The binder covered a surface made of a helical stretch and neighbouring strands on an antibiotic biosynthesis monooxygenase from Nocardia. It was an antibody Fv, numbered here sequentially along each chain. All structures and outcomes were computed, and none was measured in a laboratory.

Target: MTNLVVVARVSATPADADELERRLRLLSDASKTEPGCLEYEVFRSSEHPERFVSIEKYTDADAFAAHRETEHFHSIGLAQVIPMLATRDIQVYPADSRLG

Starting design: VH: QVQLVQSGAEVKKPGASVKVSCKASGYTLSHSPAHWVRQAPGQGLEWMGTIGPVRGTTNYAQKFQGRVSMTRDTSTSTVYMELSSLRYEDTAVYYCARTPPFIIGKPGTDIDLGLPYWGQGTLVTVSS VL: QSVLTQPASVSGSPGQSITISCTGTSSDVGRFSAVSWYQQHPGKAPKLMIYEDSRRASGVSSRFSGSKSGNTASLTISGLQAEDEADYYCFSLTDYARYVFGGGTKLTVL

Co-folded model of the target and the binder:
Amino acid sequence: MTNLVVVARVSATPADADELERRLRLLSDASKTEPGCLEYEVFRSSEHPERFVSIEKYTDADAFAAHRETEHFHSIGLAQVIPMLATRDIQVYPADSRLG
Amino acid sequence: QVQLVQSGAEVKKPGASVKVSCKASGYTLSHSPAHWVRQAPGQGLEWMGTIGPVRGTTNYAQKFQGRVSMTRDTSTSTVYMELSSLRYEDTAVYYCARTPPFIIGKPGTDIDLGLPYWGQGTLVTVSS
Amino acid sequence: QSVLTQPASVSGSPGQSITISCTGTSSDVGRFSAVSWYQQHPGKAPKLMIYEDSRRASGVSSRFSGSKSGNTASLTISGLQAEDEADYYCFSLTDYARYVFGGGTKLTVL
Repeated sequence: MTNLVVVARVSATPADADELERRLRLLSDASKTEPGCLEYEVFRSSEHPERFVSIEKYTDADAFAAHRETEHFHSIGLAQVIPMLATRDIQVYPADSRLG
Repeated sequence: QVQLVQSGAEVKKPGASVKVSCKASGYTLSHSPAHWVRQAPGQGLEWMGTIGPVRGTTNYAQKFQGRVSMTRDTSTSTVYMELSSLRYEDTAVYYCARTPPFIIGKPGTDIDLGLPYWGQGTLVTVSS
Repeated sequence: QSVLTQPASVSGSPGQSITISCTGTSSDVGRFSAVSWYQQHPGKAPKLMIYEDSRRASGVSSRFSGSKSGNTASLTISGLQAEDEADYYCFSLTDYARYVFGGGTKLTVL
């Protein structure tokens, strides 16, 4: 199966931005422990400090679905991150090695 | 469109078990978590638990710990809820509900904390 | 055994606005929890109306709106119509990644 790349663009209100960063770090640290999570990196926009993007890579679609089953996805992602977001756009792409 | 089709109504005696199925169709649901919710006659909705689609990770409401078992069959896109040691008060309509799946290569929906997809419900009657 | 408190019933006349409340602890309904609202007509499965406190589900009339303040979430229905007569439930993710429904509210349109 083809590796899966996830680009998650999220934002909070300016007042919530620092707290969102803290919660995203917690989720990133926990997600890196998953066998199927190959990469997980969170970036904060220099021009719009309330905006973040995570760039994630999973071994396949099953690995990304398994990521969403984890205790940390539920307790951090669903319970702490998603409820505080002002905007959210999750895009999922195949990362076929034949494309370069 | 996603459709969730549940198994038919059942009549059981106290002390027995019941296993309700919920089959998804319309697209790939192997990546969508499932919830089970019940409703006794004249009563409100009661969350029973969830099952993850890939590893079958379960999270049960405390009230049902030890009596409920949720399983899945990824090859048929079907999830199951089994409730054992049935009592008269377990008479209810049992619903499955699911979150939206993620969509590869296209902008996805943002519904992670809501249940847009529901089965038709399965009436389980416990009587002697 | 209810964690989320809703009024048992509310009523209104056609054309009026009504509000249904859903109250819990700060971890159940507070700033960092997300509430969704479901409409249920007799004999039918619940239908998602509002998710993440205030977002309308696809195909839901703009007459339905959601809000949250303090530990209380609210569903407001404006321009009340006969077909709005139904049961309404709030639903939230609680502590320890568990979910809970409110007790439900019967809306009667007089």

Below, binder residues are identified by chain, and all others belong to the target.

The first mutant combined heavy-chain R55Y in CDR-H2 with light-chain F32Q in CDR-L1 and A97R in CDR-L3. The old residues touched Ala66 and Glu69, Met84, and His74, respectively. Predicted binding improved, and all three were kept. In a shifted pose, the tyrosine packed on Ala66 and Glu69, the glutamine met Leu85, and the new arginine paired with Glu71. This mutant alone could not apportion the credit.

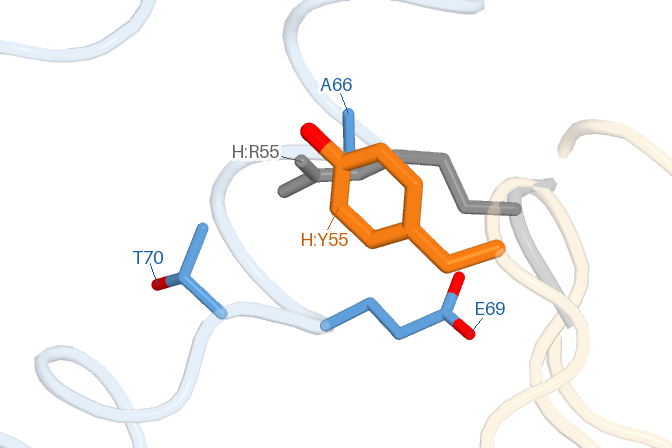
Heavy-chain R55Y near Ala66, Glu69 and Thr70, with the old side chain gray, the new one orange and target residues blue. Each close-up shows one of several predicted models, with close polar atoms joined by dashes; the text counts only contacts that most of the models share.

Heavy-chain Y55W, G56S and F102R came next. The first two positions held Glu69 through their backbones, while the CDR-H3 phenylalanine lay against Leu4, Ala61 and Phe64. The calculation strongly disfavored the set and gave no reliable pose. Placing a charge in a nonpolar patch was one possible cause.

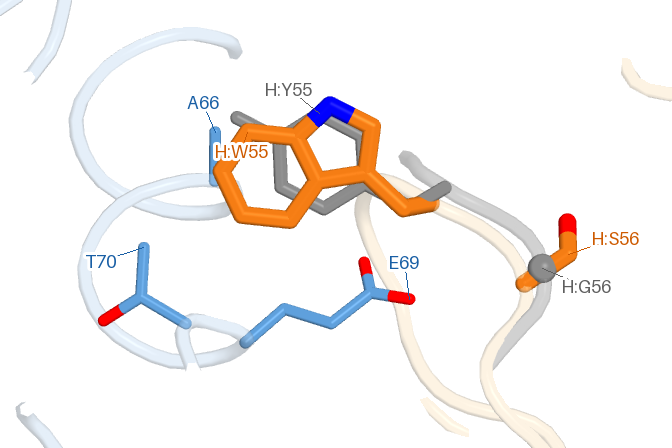
Heavy-chain Y55W and G56S, laid onto the earlier pose, near Ala66, Glu69 and Thr70.

Heavy-chain G56R alone replaced a glycine whose backbone bonded to Glu69. Predicted binding was essentially unchanged, and the glycine stayed. Arginine made the same bond, suggesting that the side chain mattered little.

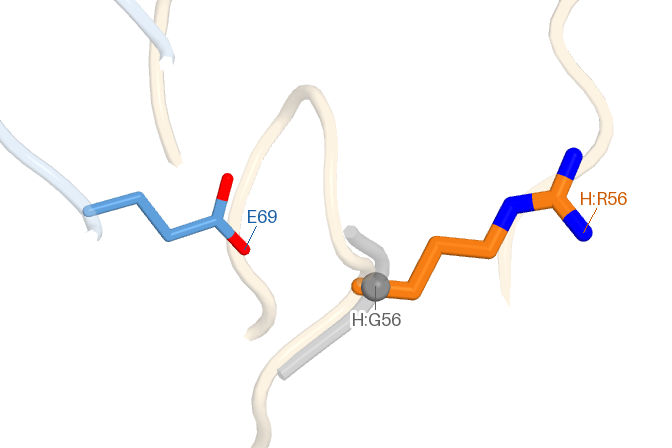
Heavy-chain G56R beside Glu69.

Heavy-chain D112L altered a CDR-H3 aspartate that by then had no stable contact. The predicted effect was large and positive, making this the best design so far. Leucine packed on Arg68 and Phe73, and light-chain Glu52 gained a salt bridge with Arg88. A nonpolar side chain probably suited the aromatic ring and the arginine's hydrocarbon stem better than an unpaired charge.

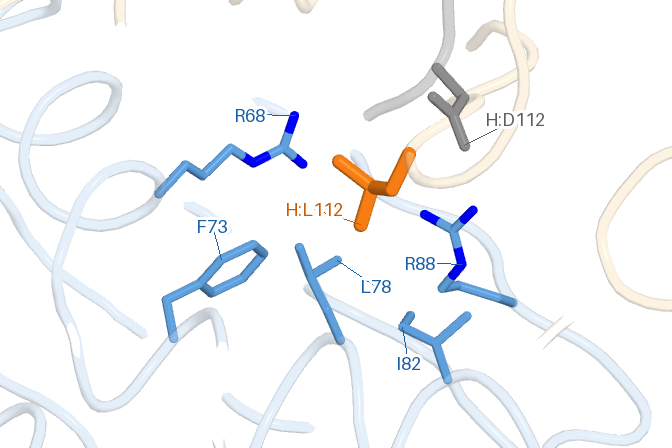
Heavy-chain D112L among Arg68, Phe73, Leu78, Ile82 and Arg88.

Heavy-chain G52L, G108P and D110S were then combined. The glycines grazed Glu69 and Ile90, respectively, while the aspartate formed salt bridges with Arg68 and Arg88. Predicted binding fell sharply, and no dependable pose emerged. Lost charge pairing, crowding or a stiffened loop could each have contributed.

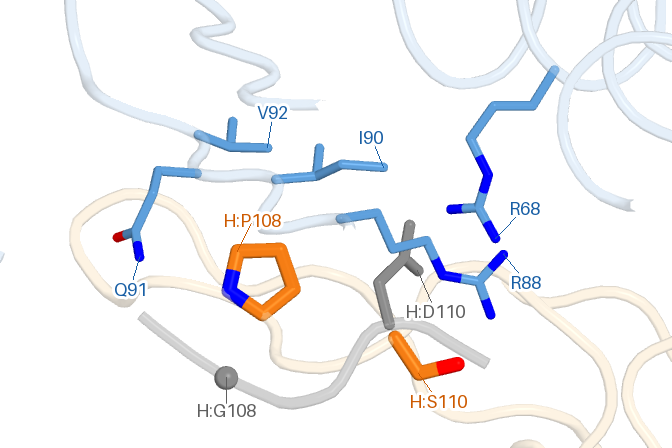
Heavy-chain D110S and G108P near Arg68, Arg88 and Ile90.

Heavy-chain G52M changed only the CDR-H2 glycine that brushed Glu69. It was expected to hurt binding. Methionine reached Glu69 and His74, but heavy-chain Gly56 and Thr57 lost their backbone bonds to Glu69. The added bulk seemed to displace the loop.

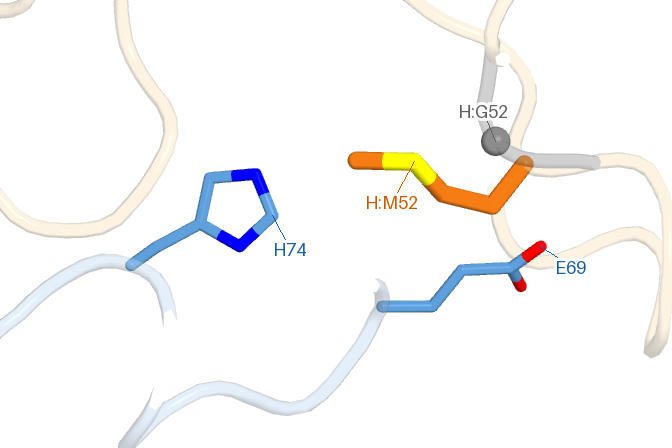
Heavy-chain G52M beside Glu69 and His74.

Light-chain D53N replaced a CDR-L2 aspartate with no lasting target contact. The calculation favored it, and it was carried forward. Asparagine only skimmed Pro83, but light-chain Arg55 now packed on Thr87, and light-chain Arg97 bonded to the Glu69 backbone. Any benefit of removing the charge was probably indirect.

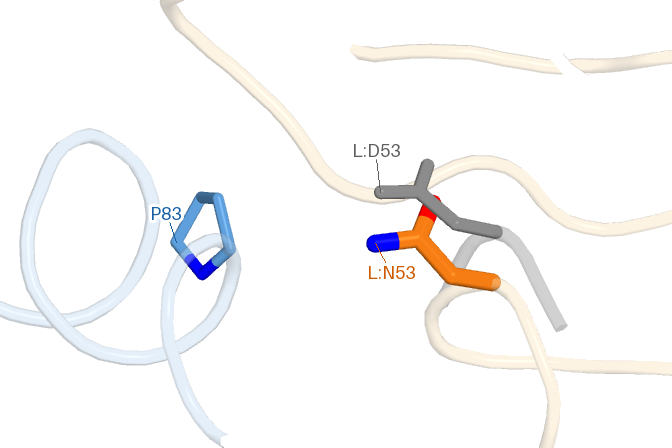
Light-chain D53N near Pro83.

In heavy-chain T57D, the original threonine packed on Glu69 and bonded to it through both backbone and side chain. The predicted effect was negative. Aspartate put a like charge beside Glu69, and repulsion probably explained why neighbouring loop residues also lost contacts with it.

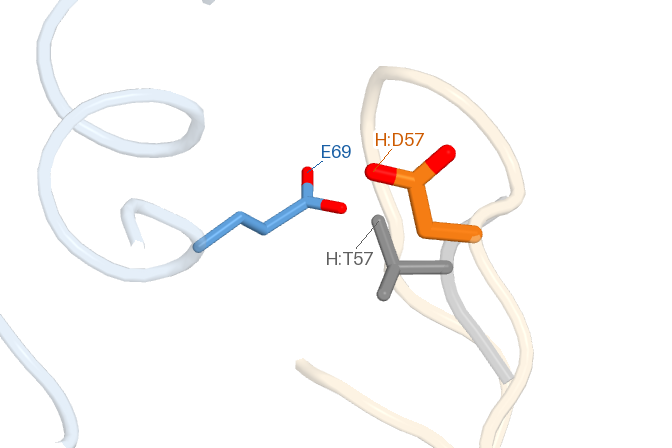
Heavy-chain T57D beside Glu69.

Light-chain N53M exchanged the asparagine at the edge of Pro83. Predicted binding stayed about level, so asparagine was retained. Methionine found no steady partner, consistent with this position benefiting mainly from being uncharged.

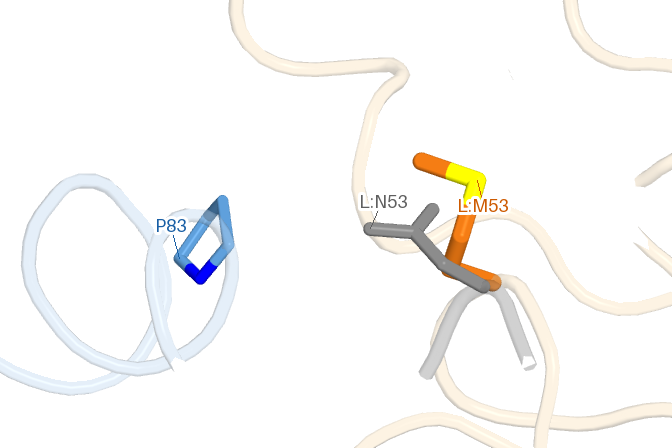
Light-chain N53M near Pro83.

Another mutant joined heavy-chain L113I to light-chain Y96W and Y99R. The leucine packed on Leu78 and Ile82, the first tyrosine rested on Ser75, and the second grazed Leu78. Together they were expected to hurt considerably. Isoleucine kept both contacts, arginine remained marginal and tryptophan added Glu71 and His74, but heavy-chain Leu112 lost Arg68 and Leu78. That disturbance may have outweighed the gains.

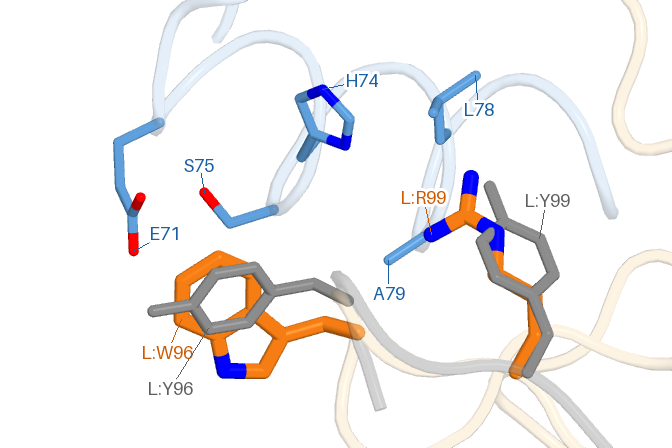
Light-chain Y96W and Y99R near Glu71, His74, Ser75 and Leu78.

Heavy-chain G105R, K106A and I111L all lay in CDR-H3. The glycine shared a backbone hydrogen bond with Val92, while the lysine and isoleucine lightly touched Val92 and Arg88, respectively. Predicted binding was greatly reduced. Arginine kept the bond and added Pro94, alanine made no steady contact, and leucine brushed Arg68. Heavy-chain Leu112 lost its packing on Arg68, hinting at a rearranged loop.

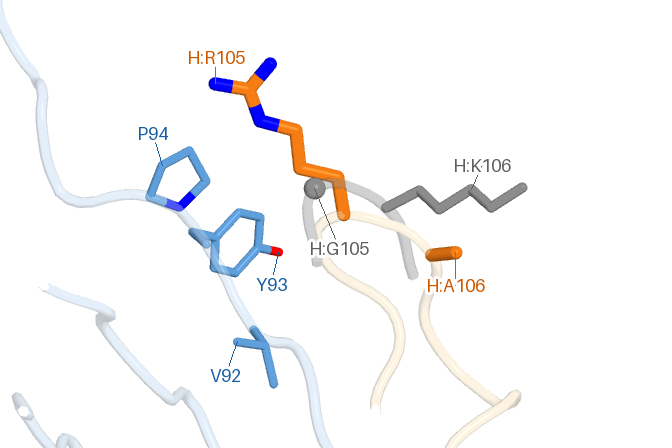
Heavy-chain G105R and K106A along Val92, Tyr93 and Pro94.

Heavy-chain F102Y, I103R and L112V followed. The phenylalanine covered Ala61, Phe64, Ala65 and Val92, the isoleucine skimmed Val92, and the leucine now touched Arg68, Phe73, Leu78, Ile82 and Arg88. The calculation disfavored this mutant. Tyrosine lost both alanines, arginine stayed peripheral, and valine reached only Leu78. Poorer nonpolar packing was the likely cost, though no one substitution could be blamed.

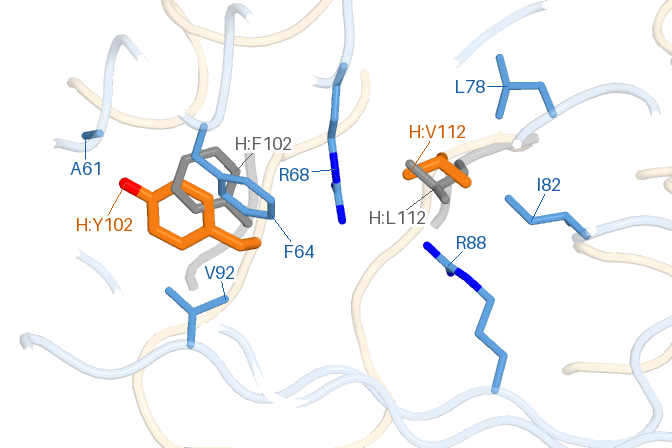
Heavy-chain L112V and F102Y near Ala61, Phe64, Arg68, Leu78, Ile82 and Val92.

Heavy-chain G105I singly replaced the glycine bonded to the Val92 backbone. Its predicted effect was strongly negative. The bond disappeared, heavy-chain Ile104 left Leu4 and Pro94, and heavy-chain Asp110 lost its salt bridge with Arg68. Since the mutant with arginine here also fared poorly, the loop may have needed glycine's small size or flexibility.

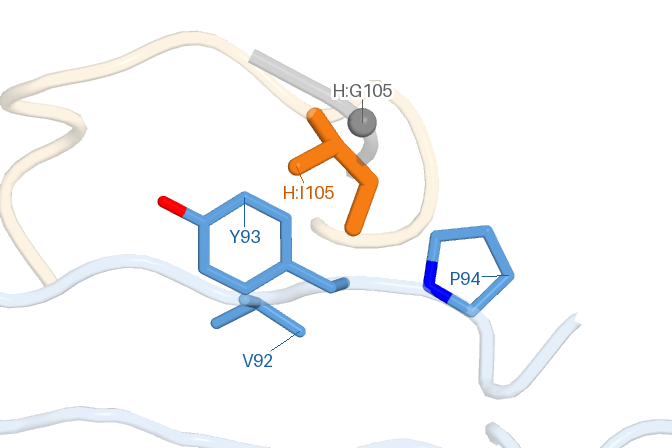
Heavy-chain G105I along Val92, Tyr93 and Pro94.

Heavy-chain G52K was combined with light-chain S33Y and Y96N, at positions that grazed Glu69, grazed Pro83 and packed on Ser75, respectively. Predicted binding dropped steeply. Lysine reached Glu69 and His74, the new tyrosine met Ala79, and asparagine brushed His74. As with methionine at heavy-chain position 52, the loop lost hydrogen bonds to Glu69, again suggesting crowding.

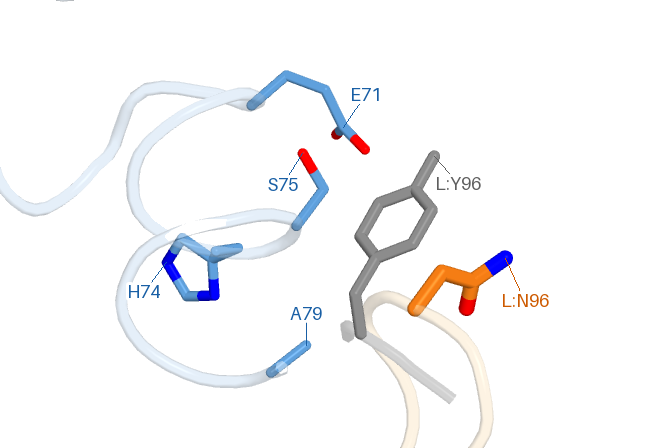
Light-chain Y96N near Glu71, His74, Ser75 and Ala79.

Heavy-chain D110V removed the aspartate that bridged Arg68 and Arg88 and lay against Ile90. It was heavily disfavored by the calculation. Valine packed on Phe64 and Ile90 and bonded to the Ile90 backbone, while heavy-chain Phe102 lost Ala61 and Ala65. The new contacts apparently could not replace the salt bridges, which the earlier serine would also have lacked.

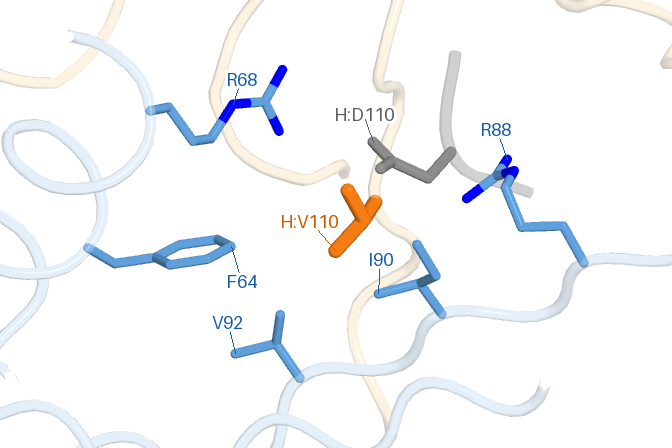
Heavy-chain D110V among Phe64, Arg68, Arg88 and Ile90.

Light-chain Y96N was then made alone, replacing the tyrosine on Ser75. The predicted effect was roughly neutral, and it was not adopted. Asparagine hydrogen-bonded to Glu71 instead. This tolerance suggested that its companions had caused the earlier triple mutant's decline.

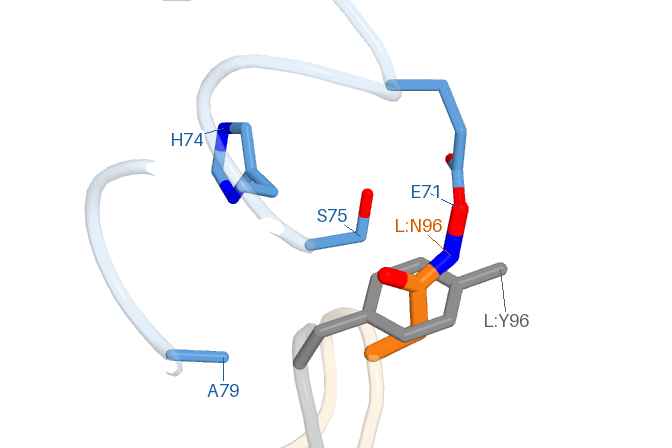
Light-chain Y96N near Glu71, His74 and Ser75.

Heavy-chain Y55R restored the starting residue where tyrosine packed on Ala66 and Glu69. Predicted binding was much reduced. Arginine paired with Asp60 and contacted Asp62, while heavy-chain Gly56 and Thr57 lost their backbone bonds to Glu69. The charge appeared to draw the loop away, supporting a role for tyrosine in the first mutant's gain.

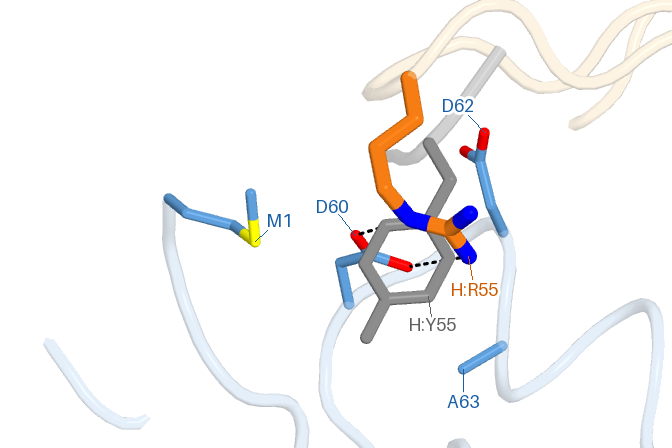
Heavy-chain Y55R, with the old binder laid onto the new pose, near Asp60, Asp62 and Ala63.

The best design overall carried heavy-chain R55Y and D112L with light-chain F32Q, D53N and A97R. Its modelled interface was confident, and its predicted binding was far better than at the start.

Final design: VH: QVQLVQSGAEVKKPGASVKVSCKASGYTLSHSPAHWVRQAPGQGLEWMGTIGPVYGTTNYAQKFQGRVSMTRDTSTSTVYMELSSLRYEDTAVYYCARTPPFIIGKPGTDILLGLPYWGQGTLVTVSS VL: QSVLTQPASVSGSPGQSITISCTGTSSDVGRQSAVSWYQQHPGKAPKLMIYENSRRASGVSSRFSGSKSGNTASLTISGLQAEDEADYYCFSLTDYRRYVFGGGTKLTVL

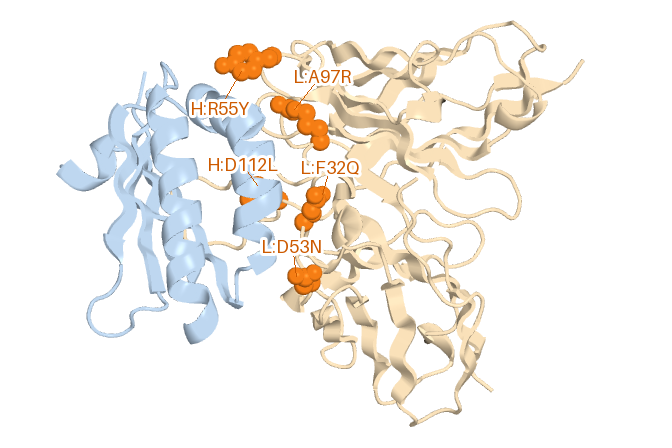
The final complex, with the target pale blue, the binder pale orange and side chains that differ from the start as orange spheres.

The predictions favored a CDR-H2 that held Glu69 through hydrogen bonds, with glycine at heavy-chain position 52, tyrosine at 55 and threonine at 57. In CDR-H3 they favored glycine at 105 against the Val92 backbone, aspartate at 110 to pair with Arg68 and Arg88, and leucine at 112 to pack among those arginines, Phe73, Leu78 and Ile82. Heavy-chain Phe102, Ile104 and Leu113 supplied further nonpolar packing, and light-chain Arg97 paired with Glu71, although none was tested alone. Light-chain position 53 did better uncharged, while heavy-chain 56 and light-chain 96 tolerated some change. The calculations argued against bulk at heavy-chain 52 or 105, arginine at heavy-chain 55, an acid beside Glu69, and trading the salt bridges of heavy-chain Asp110 for nonpolar contact.